The target is a bacterial (S)-ureidoglycine aminohydrolase cupin domain-containing protein.

Target sequence: MGAGLMEASRAGRPAELPSMPLPEEEILEGVPDARCLFTAESADEGASAGFWSCDVGRYEFYFGYDEFVYLVEGELTVTEGERTFEMRPGDTAHFPQGCTTIWHVTKKMTKYFVARAPYDEE

Starting binder sequence: GLPPMALVMMFSGETKRMMEAEGATEKEIKSMQNQFFLKLKEQGVDTEEKAQALLDRMVEEFRKAR

All structures and binding outcomes described here are computational predictions, and none has been tested by experiment.

## Design 1: M5E

The mutation M5E, in the binder's first helix, is predicted to diminish binding. In the parent, Met5 lies against the target's Phe38, Ser48, Tyr65, Ala115 and Ala117, whereas the glutamate version cannot be placed reliably on the target. A charged carboxylate probably gives up too much hydration on entering this largely nonpolar site. The starting sequence remains the parent.

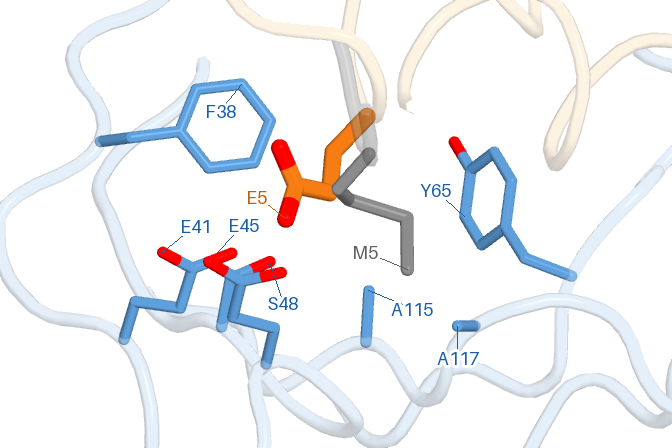
M5E near target Phe38, Ser48, Tyr65, Ala115 and Ala117, with the old side chain in gray, the new one in orange and target residues in blue. These views use one predicted model apiece and draw its polar contacts as dashes; the description keeps to bonds found in a majority of the models.

## Design 2: S12H and G13I

With S12H and G13I together in the first helix, predicted binding is essentially unchanged. Ser12 only grazes the target, while His12 hydrogen-bonds to the backbone of target Tyr62 and Gly64 and rests against Tyr62 and Tyr65. Ile13 trades the backbone hydrogen bond from Gly13 to target Glu26 for packing against that residue. Elsewhere, binder Met9 and Met10 gain contacts, but binder Phe11 and Gln33 lose interactions with Tyr62. Gains and losses may cancel, and neither mutation is kept.

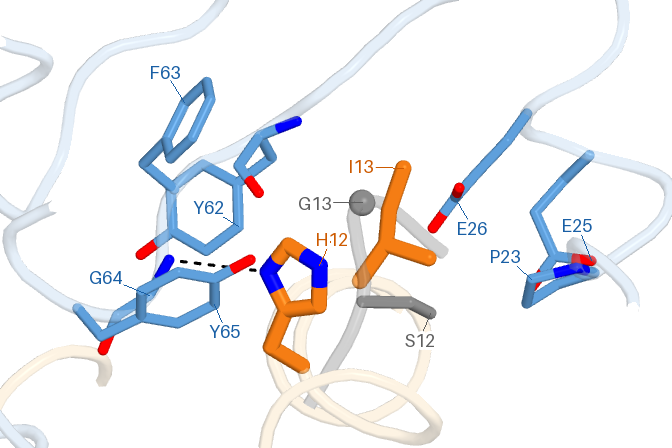
S12H and G13I beside target Glu26, Tyr62, Gly64 and Tyr65.

## Design 3: I29V and Q33E

Combining I29V and Q33E in the second helix also leaves predicted binding about where it was. Valine, like isoleucine, makes only marginal contact with target Tyr62. Glu33 has nearly the shape of the glutamine it replaces, and preserves both the hydrogen bonds to target Tyr62 and Gln97 and the packing against Tyr62 and Gly64. The parent is retained.

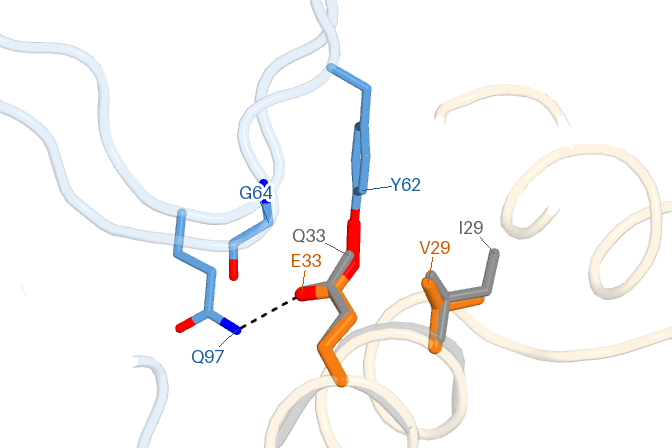
I29V and Q33E with target Tyr62, Gly64 and Gln97.

## Design 4: P3R

P3R, in the loop before the first helix, has no appreciable effect on predicted binding. Pro3 hardly reaches target Glu41, while Arg3 lies along it and forms a salt bridge. An exposed ion pair competes with water and restrains a flexible side chain, which may explain why it brings no net benefit. Proline stays.

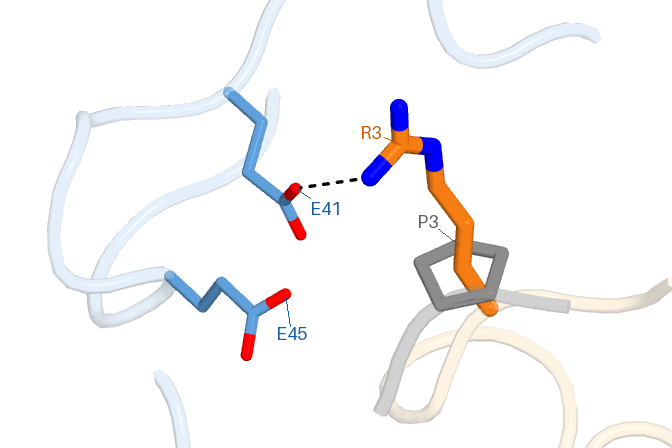
P3R near target Glu41 and Glu45.

## Design 5: K30N and N34L

When K30N and N34L are introduced into the second helix, the modelled interface improves. Lys30 had rested against target Gln97, and the shorter Asn30 only brushes this area. Asn34 had hydrogen-bonded to Gln97 and touched target Pro118 and Asp120. Leu34 gives up that bond but spreads across Pro118, Tyr119 and Asp120. Binder Gln33 also loses its hydrogen bond to Gln97.

Leucine suits the nonpolar faces of proline and tyrosine rings, so better packing plausibly outweighs the lost polar interactions, although the two mutations cannot be credited separately. This design becomes the parent.

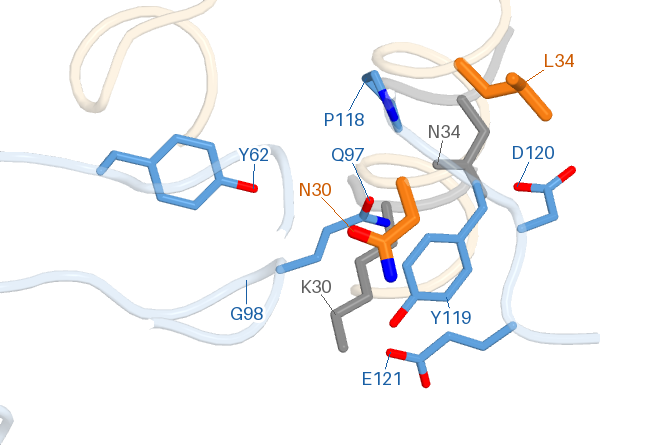
K30N and N34L with target Gln97, Pro118, Tyr119 and Asp120.

## Design 6: K27V

The second-helix mutation K27V is predicted to impair binding. Lys27 makes only a glancing contact with target Glu122, and Val27 has no persistent partner, so direct contacts explain little. The loss of a positive charge near the target's acidic tail may matter, as may valine's poor helix-forming tendency. Lysine is retained.

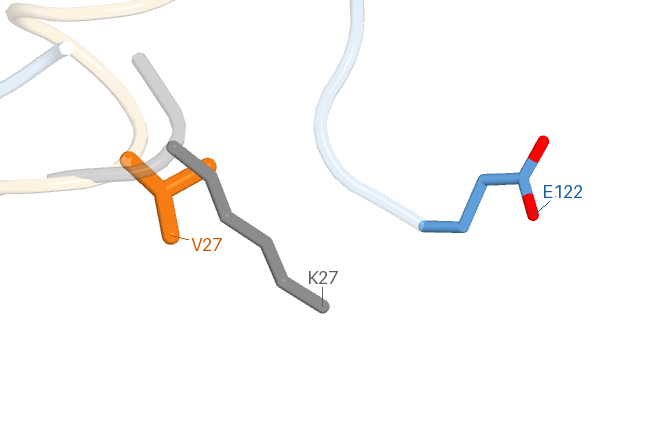
K27V near target Glu122.

## Design 7: R17Y and N30S

Predicted binding is reduced by the pair R17Y and N30S. In the first helix, Arg17 forms a salt bridge with target Glu60, which Tyr17 replaces with a neutral hydrogen bond and packing. In the second, Ser30 retains only a faint contact with target Gln97 out of the wider area that Asn30 skims. Losing the charge pair is a plausible cause, but either mutation could contribute, and both are discarded.

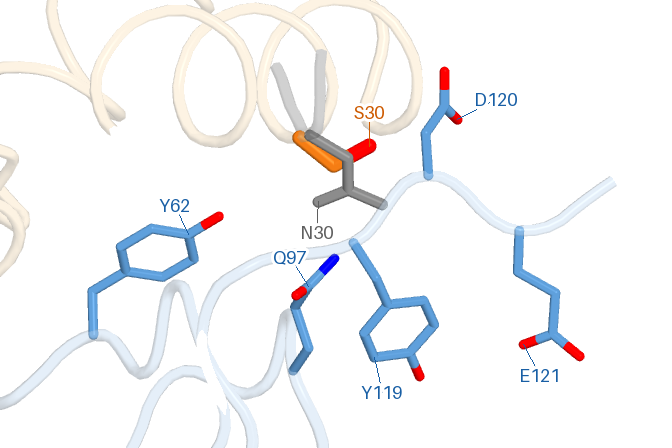
N30S with target Tyr62, Gln97, Tyr119, Asp120 and Glu121.

## Design 8: A6F and F37K

The modelled interface deteriorates with A6F in the first helix and F37K in the second. Ala6 touches target Phe38, and the larger Phe6 reaches target Met20 as well. Phe37 covers target Ala117 and Pro118, whereas Lys37 keeps contact with Pro118 and hydrogen-bonds to its backbone but leaves Ala117. Exchanging an aromatic ring for a charged chain on this nonpolar patch may be costly, and so may the extra bulk at position 6. Despite new contacts elsewhere in the first helix, the parent stands.

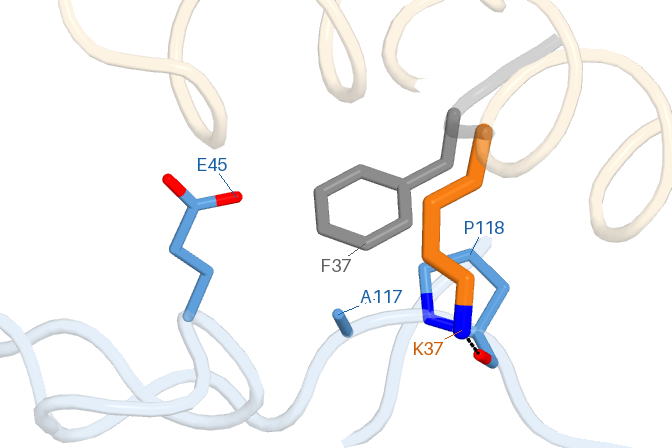
F37K beside target Glu45, Ala117 and Pro118.

## Design 9: A6V

On its own, A6V is predicted to diminish binding. Like phenylalanine at this position, valine adds target Met20 to the existing contact with Phe38. However, binder Pro3 loses Phe38, and binder Met5 loses target Ser48 and Ala115. The inference is that a larger side chain here nudges the start of the helix out of its seat, which would also fit the previous design. Alanine is kept.

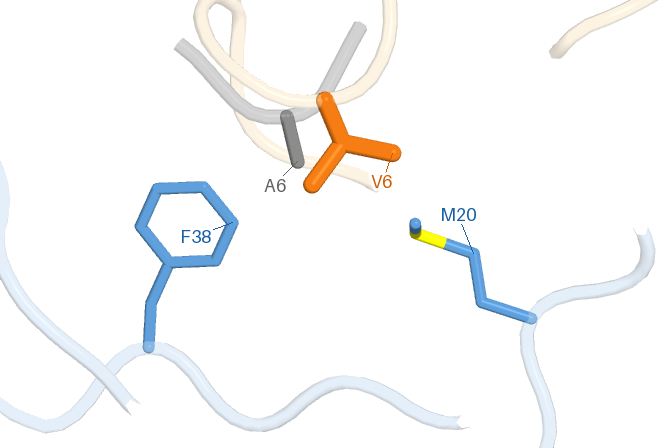
A6V with target Met20 and Phe38.

## Design 10: M5Y

M5Y is predicted to impair binding severely. The contacts of Met5 with target Phe38, Ser48, Tyr65, Ala115 and Ala117 give way to a complex with no dependable binding geometry. Since both glutamate and tyrosine fare poorly, the site appears to need a side chain that is nonpolar and also slender and flexible. The parent keeps Met5.

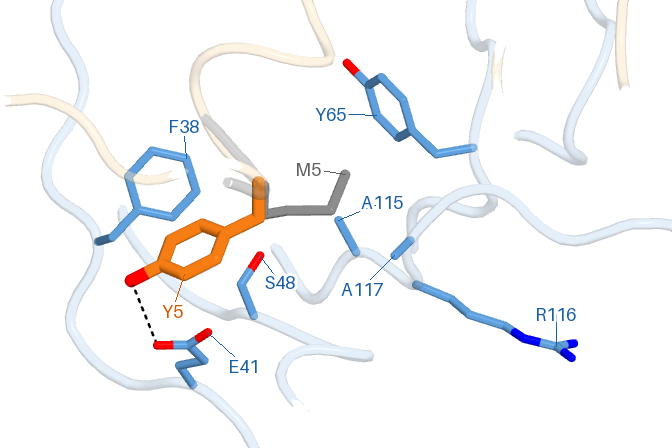
M5Y among target Phe38, Ser48, Tyr65, Ala115 and Ala117.

## Design 11: F11V

The first-helix mutation F11V is predicted to boost binding greatly. Phe11 leans on target Tyr62, while Val11 makes no lasting contact with the target at all. The gains appear in its neighbors: binder Met9 reaches target Phe113, Met10 meets target Met20, and Ser12 hydrogen-bonds to the backbone of Tyr62. In exchange, binder Met5 loses target Ala115, Glu14 loses target Glu25, and Arg17 loses its salt bridge with target Glu60.

Removing the bulky ring seems to let the helix settle differently. Similar neighboring contacts appeared in design 2 without benefit, so they may not be the whole explanation. This design becomes the parent.

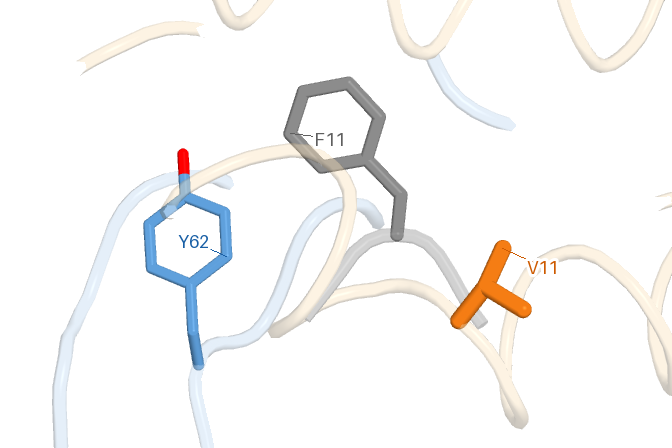
F11V next to target Tyr62.

## Design 12: P4A

Predicted binding is unchanged by P4A, at the start of the first helix. Pro4 touches target Glu45 and Ala4 does not hold that contact, while binder Met5 gains one with target Pro118. The proline contact appears dispensable, but the mutation offers no advantage and is not carried forward.

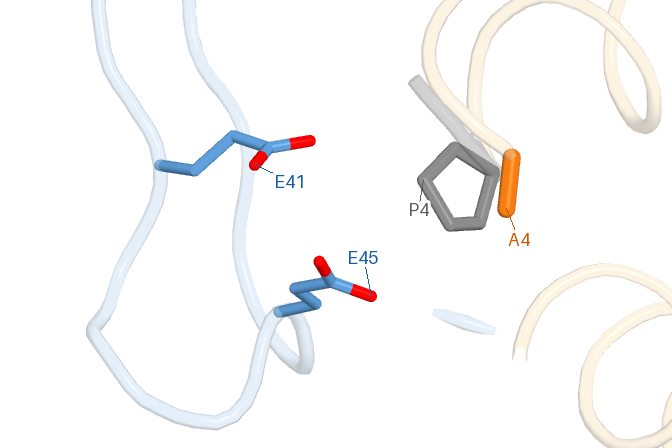
P4A near target Glu41 and Glu45.

## Design 13: K27R

With K27R, the modelled interface neither improves nor deteriorates appreciably. Where Lys27 only skims target Glu122, Arg27 lies against it and forms salt bridges with both it and target Asp120. Taken with K27V, this suggests that a long, positive side chain is useful here, while closer pairing with the probably mobile tail adds little. The parent is unaltered.

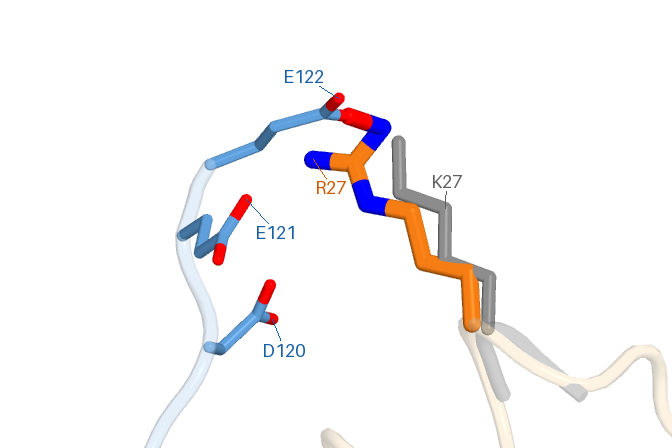
K27R with target Asp120, Glu121 and Glu122.

## Design 14: E14L

E14L, in the first helix, makes little difference to predicted binding. Both glutamate and leucine lie at the very edge of contact with target Glu26. Removing a negative charge near an acidic residue might seem helpful, but the side chain is probably too peripheral to matter. Glu14 stays.

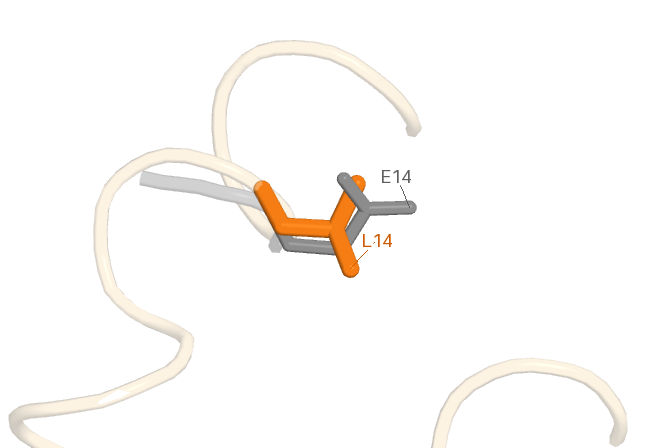
E14L, with no target residue close enough to be drawn.

## Design 15: R17K and I29Y

Together, R17K and I29Y are predicted to diminish binding sharply. In the current parent, Arg17 pairs with target Glu26, and Lys17 switches to target Glu25. Ile29 now rests against target Tyr62, and the larger Tyr29 extends to target Gly64. Binder Asn30 gains a hydrogen bond to target Gln97, but binder Gln33 loses Gly64 and Leu34 loses target Tyr119.

The tyrosine may crowd the second helix away from its contacts, although the shifted salt bridge could share responsibility. Neither mutation is kept.

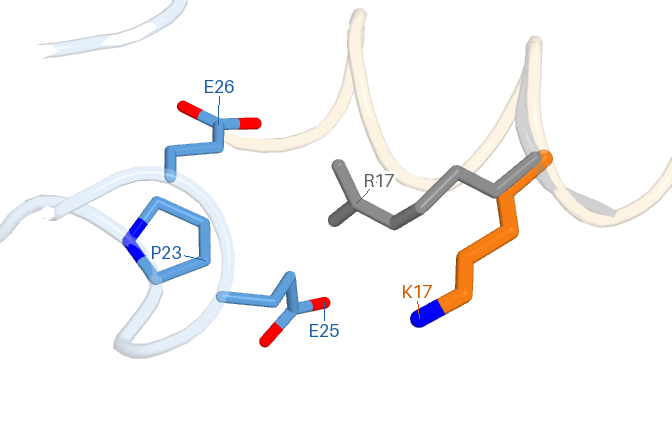
R17K near target Pro23, Glu25 and Glu26.

## Design 16: Q33M and E48L

The combination of Q33M and E48L is predicted to improve binding. In the second helix, Met33 contacts target Gly64 and Pro118 just as Gln33 does. Position 48, in the third helix, has no sustained target contact as either glutamate or leucine. Binder Val8 gains packing against target Tyr65.

Gln33 no longer makes its original hydrogen bonds in the parent, so a nonpolar side chain of similar length may suit the site better. E48L could act indirectly, through the binder's fold or its charge, and the two effects are not separated. Both mutations are adopted.

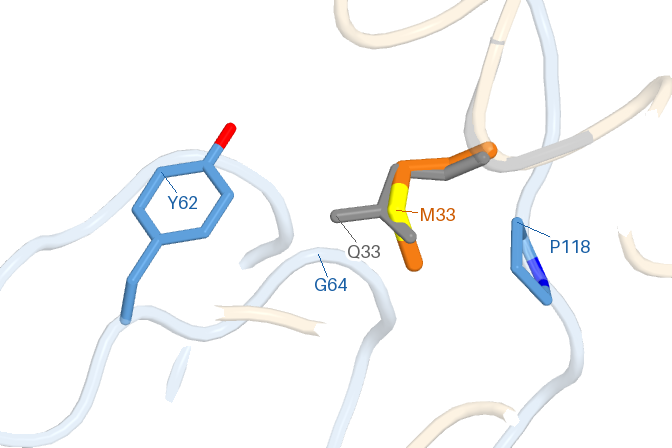
Q33M with target Tyr62, Gly64 and Pro118.

## The resulting binder

Design 16 is the best overall, carrying F11V, K30N, Q33M, N34L and E48L. Its interface is modelled with confidence, and its predicted binding is greatly improved over the start.

Final binder sequence: GLPPMALVMMVSGETKRMMEAEGATEKEINSMMLQFFLKLKEQGVDTLEKAQALLDRMVEEFRKAR

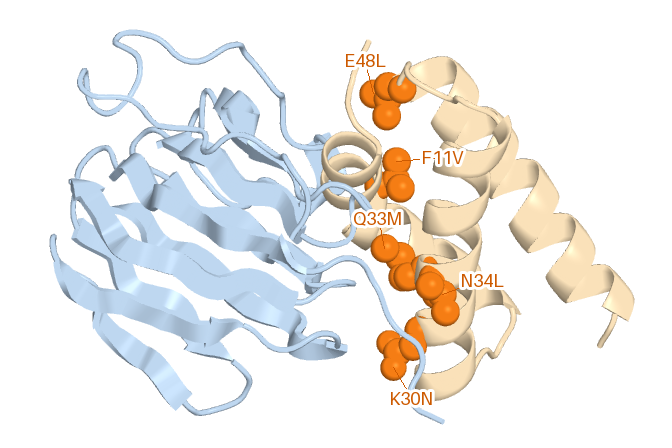
The whole final complex, with the target in pale blue, the binder in pale orange and the side chains that differ from the start as orange spheres.

## What the target asks of a binder

The predictions favor a mainly nonpolar interface carried by two helices. In the first, flexible Met5 fits among target Phe38, Ser48, Tyr65 and Ala117, with a small Ala6 beside it. Binder Val8, Met9 and Met10 extend the packing to target Pro118, Phe113 and Met20, and Ser12 bonds to the backbone of target Tyr62 and Gly64. Valine is strongly preferred to phenylalanine at binder position 11, even though it makes no steady contact.

In the second helix, the favored designs gather nonpolar Met33, Leu34 and Phe37 around target Pro118, with Ile29 against target Tyr62 and Asn30 bonded to target Gln97. At the margins, they retain Arg17 and a positive residue at position 27, both facing acidic parts of the target.

The predictions argue against glutamate or tyrosine at binder position 5, added bulk at 6 and valine at 27. Tyrosine at 29, lysine at 37 and replacements for Arg17 are also suspect, though they appear only in paired mutations. Extra salt bridges at the rim bring no predicted gain, and a new contact is best judged by whether the neighboring residues keep theirs.